Editing a minibinder against a Pseudomonas LytTR family protein

The target was a LytTR family transcriptional regulator DNA-binding domain-containing protein from Pseudomonas, or possibly one domain of it.

Target sequence: MKRTTVKALYRGKPVVWPVEQITHFQHADKYTVAHHIDGRELRLTDTIKVLADEFCRQFLLVNRGVLVARARIRQVMHAPERIEGAVYLEGVDNPLPCSRSRMPVVKDFLRCSA

Starting binder sequence: QKLKFSKSISINSPNSNLFLFKKDGKYVLRFYHFSAEADEEEEDEEDNFYYEMEFDEDDENWIDNAIKEFEKLVKKKGLSPKILQALKDFLLSV

Computed backbone of the complex, before any changes:
Amino acid sequence: MKRTTVKALYRGKPVVWPVEQITHFQHADKYTVAHHIDGRELRLTDTIKVLADEFCRQFLLVNRGVLVARARIRQVMHAPERIEGAVYLEGVDNPLPCSRSRMPVVKDFLRCSA
Amino acid sequence: QKLKFSKSISINSPNSNLFLFKKDGKYVLRFYHFSAEADEEEEDEEDNFYYEMEFDEDDENWIDNAIKEFEKLVKKKGLSPKILQALKDFLLSV
């Protein structure tokens, strides 16, 4: 049975977010950070590996430690001065890094979603 | 007219992605597999692979042929049987 929410403690209290309201998960040092569509962040104890496996239908792994909502992907492009590509999500101001080896996956996903 | 580009994606793991689309009058089935775990350093690895099949639009057996070819791929590469089931579910929904 797959969960539809993520849970964490914030200041000692449980916080519960619907997965459908999360734009992306990103590894940051010792934590996984879930990013809400409204701009809030939540630190999780779940690893990106666990989240990627559990939510692989809803999220796409675009880089080591970067898991993005499939439904929110709008564009992928290569930045001229960077080795990695950039993925742009609906509702997220800054692009996320996309590894070169995963660029074709994101491009094909956008082709099939159009 | 359901023979245009498919928008469906069948995914059964974070490291495997399957796509079906139409290009140059043929159906193209693409499968990507990455050996690296989600939180490991990603490199161009020998175990990462890309597999592609093309089918003529008027081949009435193309779905069965695609399934048979993926059965061979799954066995040859030691992939999870869940990938084959996801492919079957995807193709039968087309």
């Amino acid at each position: 049975m797959k969960r539809t929410t993520v849970k964490a403690l914030y200041r000692g209290k449980p916080v519960v977010w619907p997965v459908e309201q999360i734009t992306h998960f990103q590894h940051a040092d010792k934590y996984t950070v879930a990013h809400h569509i409204d701009g809030r962040e939540l630190r999780l104890t779940d690893t990106i590996k666990v989240l990627a496996d559990e939510f692989c239908r809803q999220f796409l792994l675009v880089n080591r430690g970067v898991l993005v909502a499939r439904a929110r992907i709008r564009q992928v492009m290569h930045a001229p001065e960077r080795i990695e590509g950039a993925v742009y999500l609906e509702g997220v101001d800054n692009p996320l890094p996309c590894s070169r080896s995963r660029m074709p996956v994101v491009k094909d996903f956008l082709r099939c979603s159009a | 007219q359901k023979l245009k580009f498919s928008k469906s994606i069948s995914i059964n793991s974070p490291n495997s992605n399957l796509f079906l689309f139409k290009k140059d009058g043929k159906y193209v089935l693409r499968f990507y597999h990455f050996s690296a775990e989600a939180d490991e350093e990603e490199e161009d690895e020998e175990d990462n692979f890309y597999y592609e099949m093309e089918f003529d639009e008027d081949d009435e057996n193309w779905i069965d042929n695609a399934i048979k070819e993926f059965e061979k791929l799954v066995k040859k590469k030691g992939l999870s049987p869940k990938i084959l089931q996801a492919l079957k579910d995807f193709l039968l929904s087309v």

All the structures and effects on binding described here were computed by a prediction model, and none was measured at the bench.

1. The first variant combined the binder edits F19H and A38Y, and it was predicted to bind far more weakly than the starting design. Binder F19, on the first strand, had rested against target V105, D108, F109 and C112. Binder A38, in a loop, had nestled against target I48, K49 and L61 while forming a backbone hydrogen bond with G65. The variant could not be placed reliably on the target. Histidine may have been too polar for a largely hydrophobic patch, or tyrosine too bulky for alanine's space. The starting design remained the parent sequence, the best design so far and the basis for the next variant.

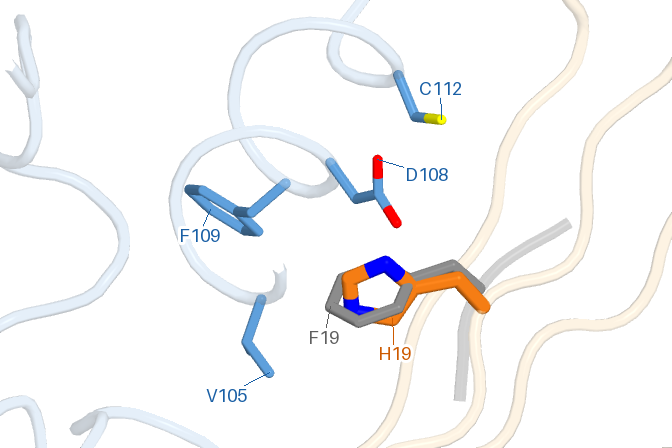
F19H beside target V105, D108, F109 and C112, with the old side chain gray, the new one orange and target residues blue. Each close-up shows one of several predicted models, with close polar atoms joined by dashes; the text follows the consensus of the predictions, so the two can differ.

2. With P14D and A38E, predicted binding was weaker. Binder loop residue P14 had lain against target A52 and D53, whereas the aspartate met target L61 and formed a salt bridge with R70. The binder shifted, and its S13 gained a hydrogen bond to target D53. The glutamate at 38, however, only grazed target R64, having lost alanine's packing and backbone hydrogen bond. Those losses may have outweighed the new polar contacts. Neither edit was kept.

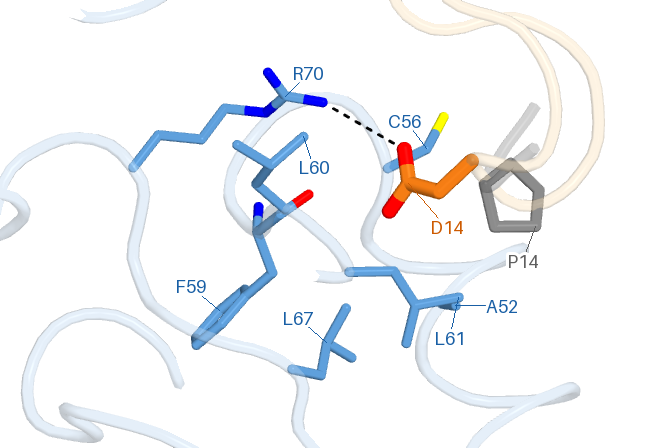
P14D with nearby target residues, including A52, L61 and R70.

3. I11A left predicted binding about the same. Binder I11, in a loop, had only brushed target C56, and alanine made no lasting contact. The larger side chain apparently contributed little, and the parent sequence was retained.

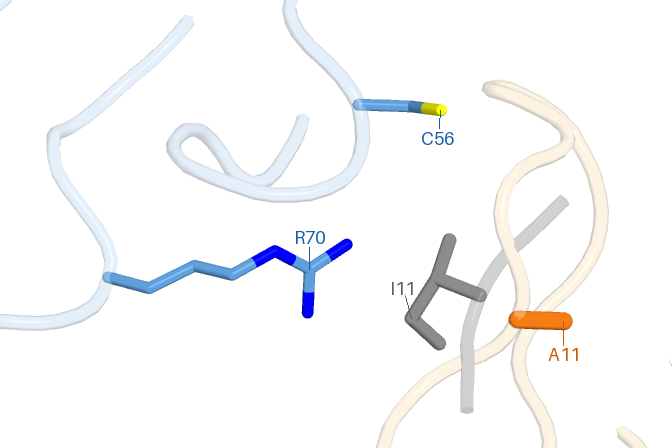
I11A with target C56 and R70.

4. The predicted effect of E42Q was neutral. Neither glutamate nor glutamine at this binder loop position held a steady contact with the target, which probably explains why removing the charge mattered so little. The edit was not carried forward.

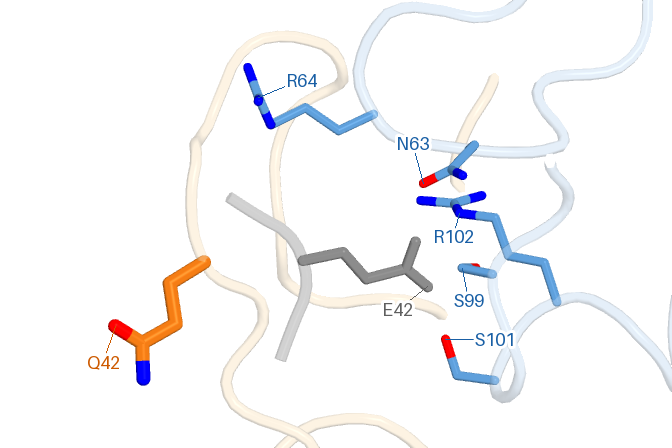
E42Q with target N63, R64, S99, S101 and R102.

5. The variant carrying F19K and E42D underperformed by a wide margin in silico and was dropped. It had no dependable modelled position on the target. Lysine put a charge where the binder's aromatic ring had covered target V105 and F109, and burying a charge against such residues is usually costly. Since binder E42 had no steady contact to lose, F19K was the likelier cause, though it was not tested alone.

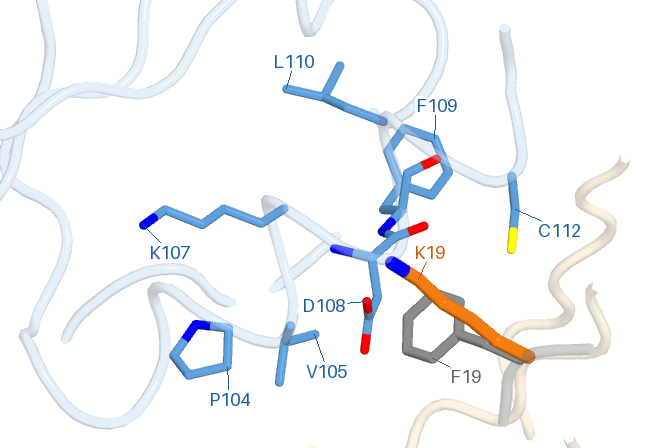
F19K, with the variant overlaid on the earlier design's pose, near target V105, D108, F109 and C112.

6. R30I with E41Q had a strongly negative predicted effect. Binder R30, on the second strand, had formed a salt bridge with target D108, despite lying near the like charge of target R111. Binder E41 had only skimmed target R64. Isoleucine cannot form a salt bridge, which offers one explanation, but the variant's placement was too uncertain to confirm it. Both edits were discarded.

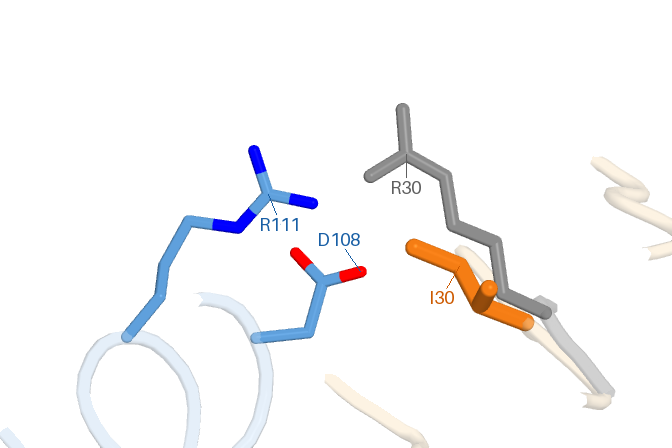
R30I with target D108 and R111.

7. I11V and E42R together made no appreciable difference to predicted binding. Valine lost the faint contact of binder I11 with target C56, and arginine at 42 found no steady partner. Even a charge reversal was tolerated there, supporting the view that both positions were peripheral. The parent sequence stayed the same.

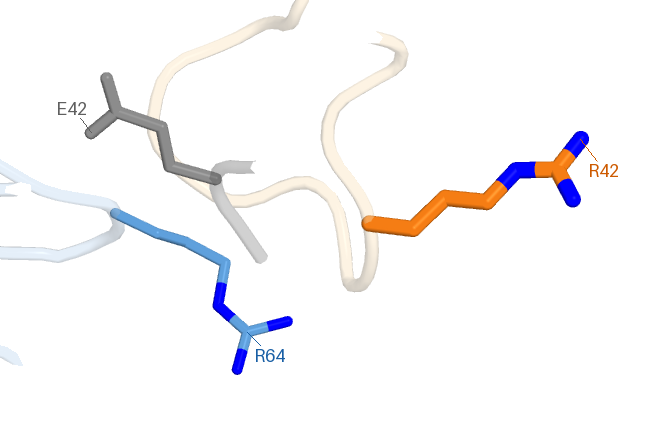
E42R near target R64, with the old binder overlaid on the new pose.

8. The F34R and A38S variant was predicted to bind more weakly and was set aside. Binder F34, on the second strand, had leaned on target S101, R102 and V105. No reliable arrangement emerged for the variant. Arginine might have been repelled by target R102, and the polar serine might have suited target I48 and L61 less well than alanine did.

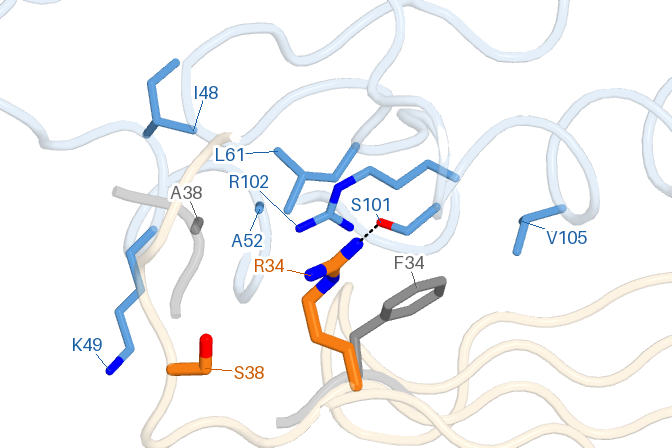
F34R and A38S among target residues including I48, L61, R102 and V105.

9. With F34H and E37D, predicted binding was stronger. Binder H34 stayed against target S101 and R102, giving up V105 but adding a hydrogen bond to the S101 backbone. In the adjoining binder loop, the shorter D37 kept the salt bridge to target K49 without glutamate's packing, and binder P14 gained contact with target L61. Histidine offers a flat ring that can also hydrogen bond, which may have suited this polar edge, but neither edit was isolated. This variant became the parent sequence.

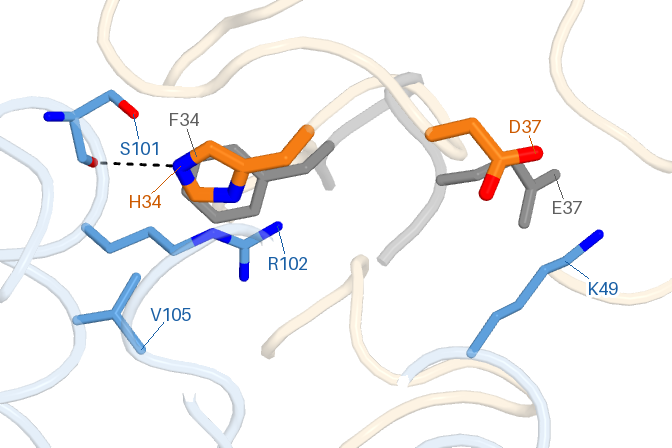
F34H and E37D with target K49, S101, R102 and V105.

10. R30S, on its own, made predicted binding far weaker. The binder's salt bridge to target D108 disappeared, and the short serine scarcely reached that residue. The edit also removed a positive charge from beside target R111, so the attraction to D108 appeared to be worth much more than any relief from repulsion. R30 was retained.

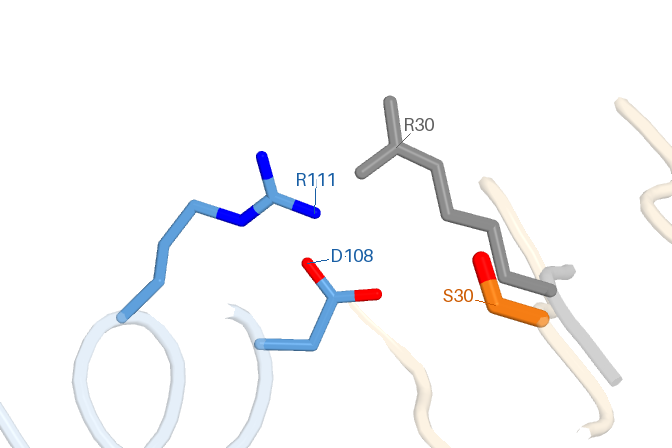
R30S with target D108 and R111.

11. Pairing F19H with E41I had a large negative predicted effect, and the variant could not be positioned with confidence. In the parent sequence, binder E41 had only a glancing contact with target S99, while F19 still covered target V105, D108, F109 and C112. F19H had now fared poorly alongside different edits, suggesting that a smaller, polar ring was a poor match for this patch. Neither edit was kept.

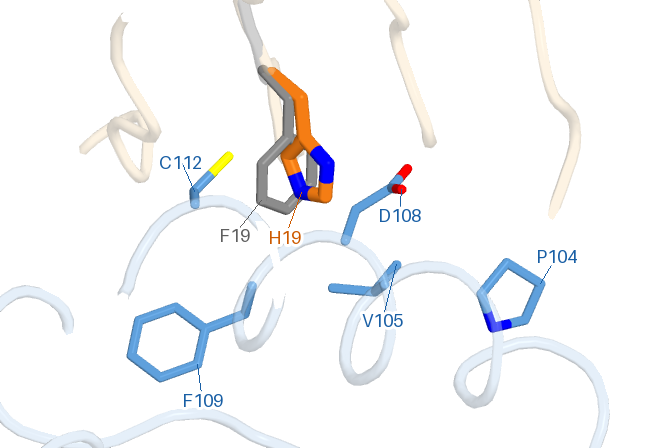
F19H, with the variant superimposed on the earlier design's pose, near target V105, D108, F109 and C112.

12. The Y32L and E40D variant greatly underperformed in silico and was discarded. Binder Y32, on the second strand, had lain across target P104, V105 and D108 and hydrogen bonded to D108, while binder E40 had rested on target R64. The new complex was too uncertain to interpret. Leucine lacks both the flat ring and the hydroxyl of tyrosine, a plausible cause, although shortening residue 40 may have contributed.

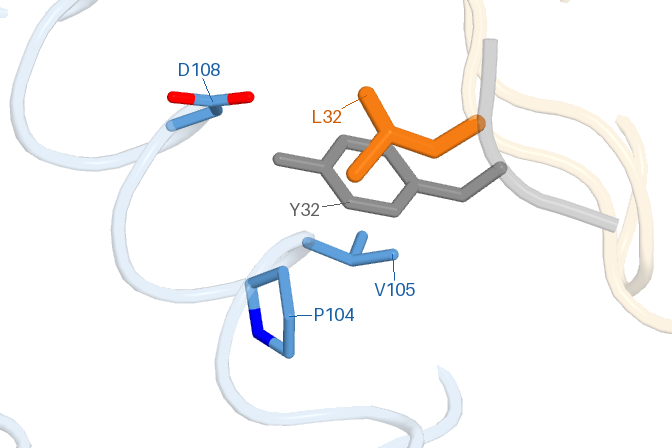
Y32L with target P104, V105 and D108.

13. Y32A with A38V gave much weaker predicted binding, again without a trustworthy placement. Alanine removed nearly all of the binder side chain that had engaged target P104, V105 and D108. Binder A38 only grazed target R64 in this parent sequence, so the missing tyrosine seemed the more probable cause, though a branched valine could also have disturbed the loop. The parent sequence was unchanged.

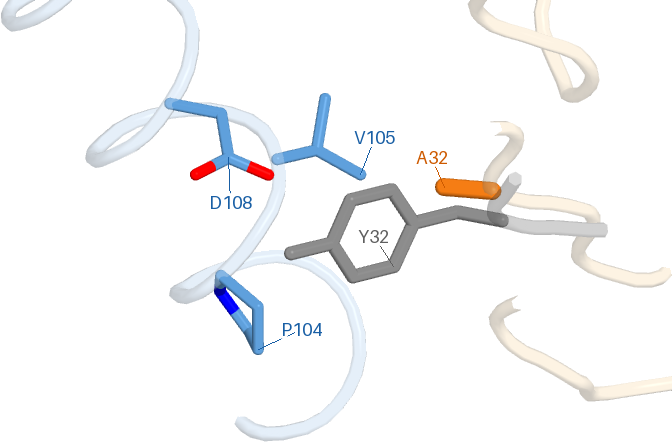
Y32A with target P104, V105 and D108.

14. For R30E and E40Q, the predicted effect was strongly negative, and both were dropped. No convincing bound arrangement was found. Glutamate at binder position 30 would face target D108 with a like charge in place of a salt bridge, consistent with the poor results for isoleucine and serine. Any effect of changing binder E40, which had contacted target R64, could not be separated out.

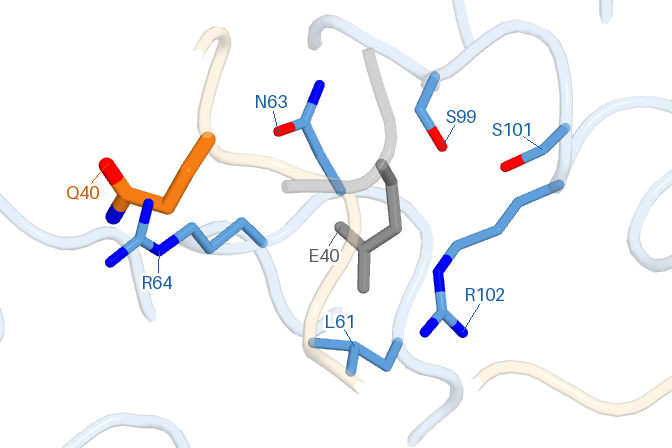
E40Q, with the variant overlaid on the earlier design's pose, near target residues including N63, R64 and S99.

15. The P14S variant was predicted to bind more tightly. Binder P14 had touched target A52, D53 and L61, and serine kept only L61. Elsewhere, binder S13 gained contact with target A52, binder K2 reached target A114, and binder S6 hydrogen bonded to the backbone of target C112, while binder S10 left target C56. Proline restricts the backbone, so replacing it may have let neighbouring segments settle more favorably. Aspartate here had brought no gain, but it had been accompanied by A38E. P14S joined the parent sequence.

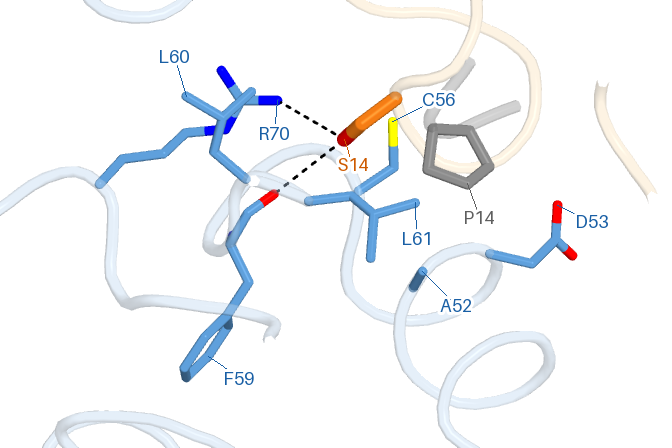
P14S with target residues including A52, D53 and L61.

16. K2F and S13V together weakened predicted binding greatly. Phenylalanine lost the contact of binder K2 with target A114. Binder S13 had sat against target A52 and D53 and hydrogen bonded to the D53 backbone, whereas valine met target K49. The binder shifted, its F21 gaining target D108 while its L3, S6 and S14 lost interactions with target R111, C112 and L61, respectively. Added hydrophobic bulk seemed to fit these loops poorly, though either edit could have been responsible. Neither was retained.

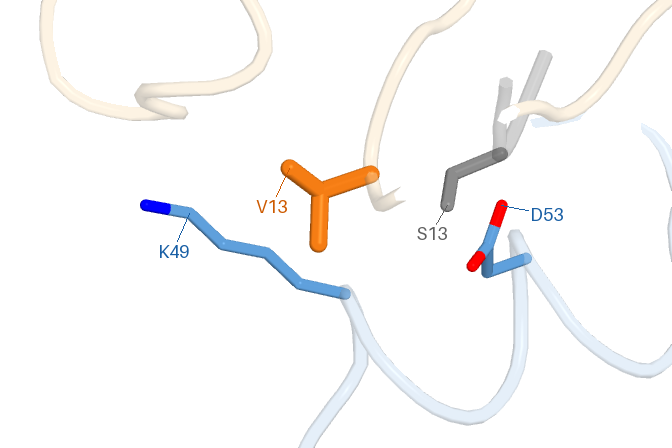
S13V near target K49 and D53, with the old binder superimposed on the new pose.

17. The variant with S6Y and D37E underperformed severely in silico and was not kept. Tyrosine lost the packing and hydrogen bond of binder S6 with target C112. Binder D37 had been only marginally touching target K49, and glutamate held no contact. Binder F5 and F21 gained target C112 and D108, but binder K2 and S14 lost target A114 and L61. Tyrosine may have been too large for serine's place, although the contacts did not establish which edit mattered.

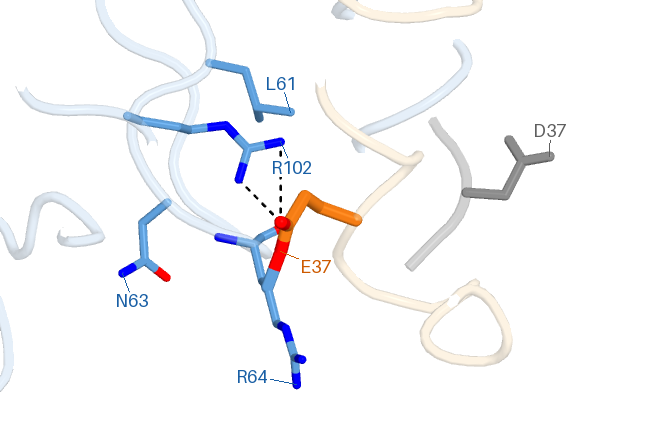
D37E near target L61, N63, R64 and R102, with the old binder overlaid on the new pose.

18. The variant with S8E and H34F outperformed the parent sequence in silico. Binder S8 had no steady partner, whereas the longer, charged glutamate formed a salt bridge with target R70. The restored F34 exchanged histidine's hydrogen bond for renewed contact with target V105. The binder shifted, bringing its S14 against target A52 and D53 with a hydrogen bond to D53, while its K2, L3 and S6 lost interactions near the target's C terminus. The salt bridge, the hydrophobic contact or both may have helped. Both edits were carried forward.

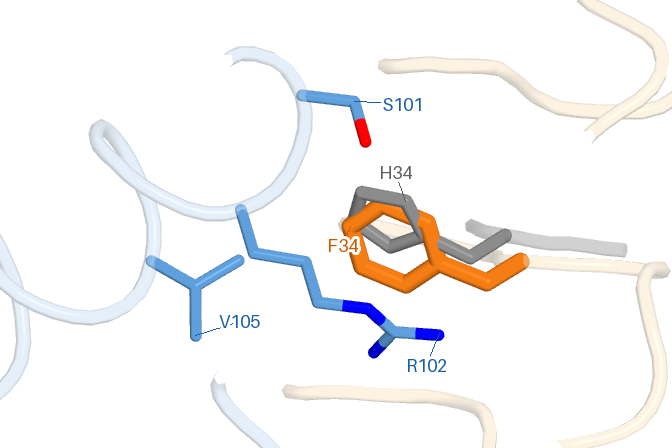
H34F with target S101, R102 and V105.

19. With E41D and L87A, predicted binding was far weaker. Binder E41 had lain against target R64 and hydrogen bonded to it through the backbone, whereas aspartate formed a salt bridge with it. Binder S10 gained target C56, and binder S14 lost target A52. Position 87, in the binder's second helix, had no steady target contact before or after. These changes did not readily explain so large a drop, though losing leucine might have loosened the binder's own fold. Neither edit was kept.

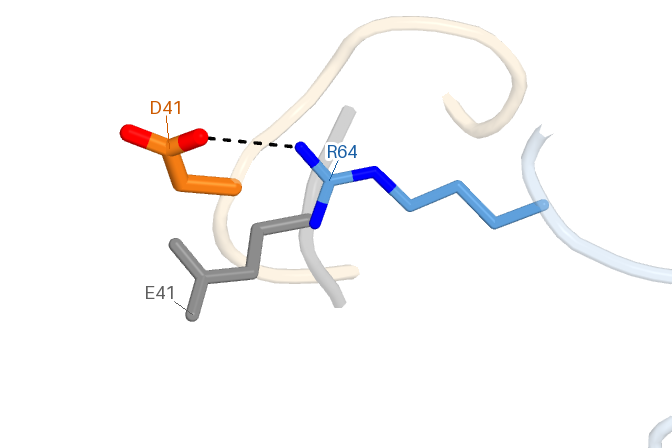
E41D with target R64.

The best design overall was variant 18, which differed from the start by S8E, P14S and E37D. Its interface was modelled with confidence, and its predicted binding was far stronger than that of the starting design.

Final binder sequence: QKLKFSKEISINSSNSNLFLFKKDGKYVLRFYHFSADADEEEEDEEDNFYYEMEFDEDDENWIDNAIKEFEKLVKKKGLSPKILQALKDFLLSV

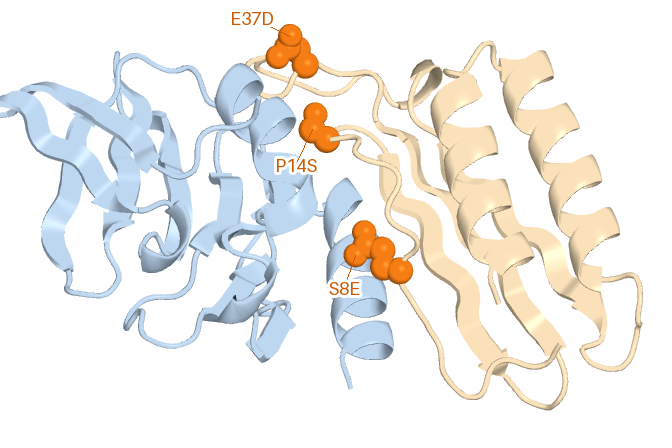
The final complex, with the target pale blue, the binder pale orange and the side chains that differ from the start as orange spheres.

The predictions favored a binder whose strands cover the target helix from S101 to C112. That meant a hydrophobic ring at binder position 19 over target V105 and F109, a tyrosine at 32 to both pack and hydrogen bond with target D108, and an arginine at 30 to pair with the same aspartate. Of these, only R30 was tested by a lone edit. Binder position 34 accommodated phenylalanine or histidine, each of which appeared in an improved variant.

Around this core, the predictions favored serine over proline at binder position 14, near target A52 and D53. The best design also had glutamate at 8 facing target R70, aspartate at 37 beside target K49, and a small alanine at 38 whose backbone bonded to target G65, though their separate contributions were unresolved. Binder positions 11 and 42 tolerated change without benefit.

The predictions argued most clearly against losing R30, putting polar or charged residues at 19, and removing the ring and hydroxyl at 32. Paired edits also suggested avoiding arginine at 34, larger residues at 38, bulky replacements at 2, 6 and 13, and shortening E41 and L87 together.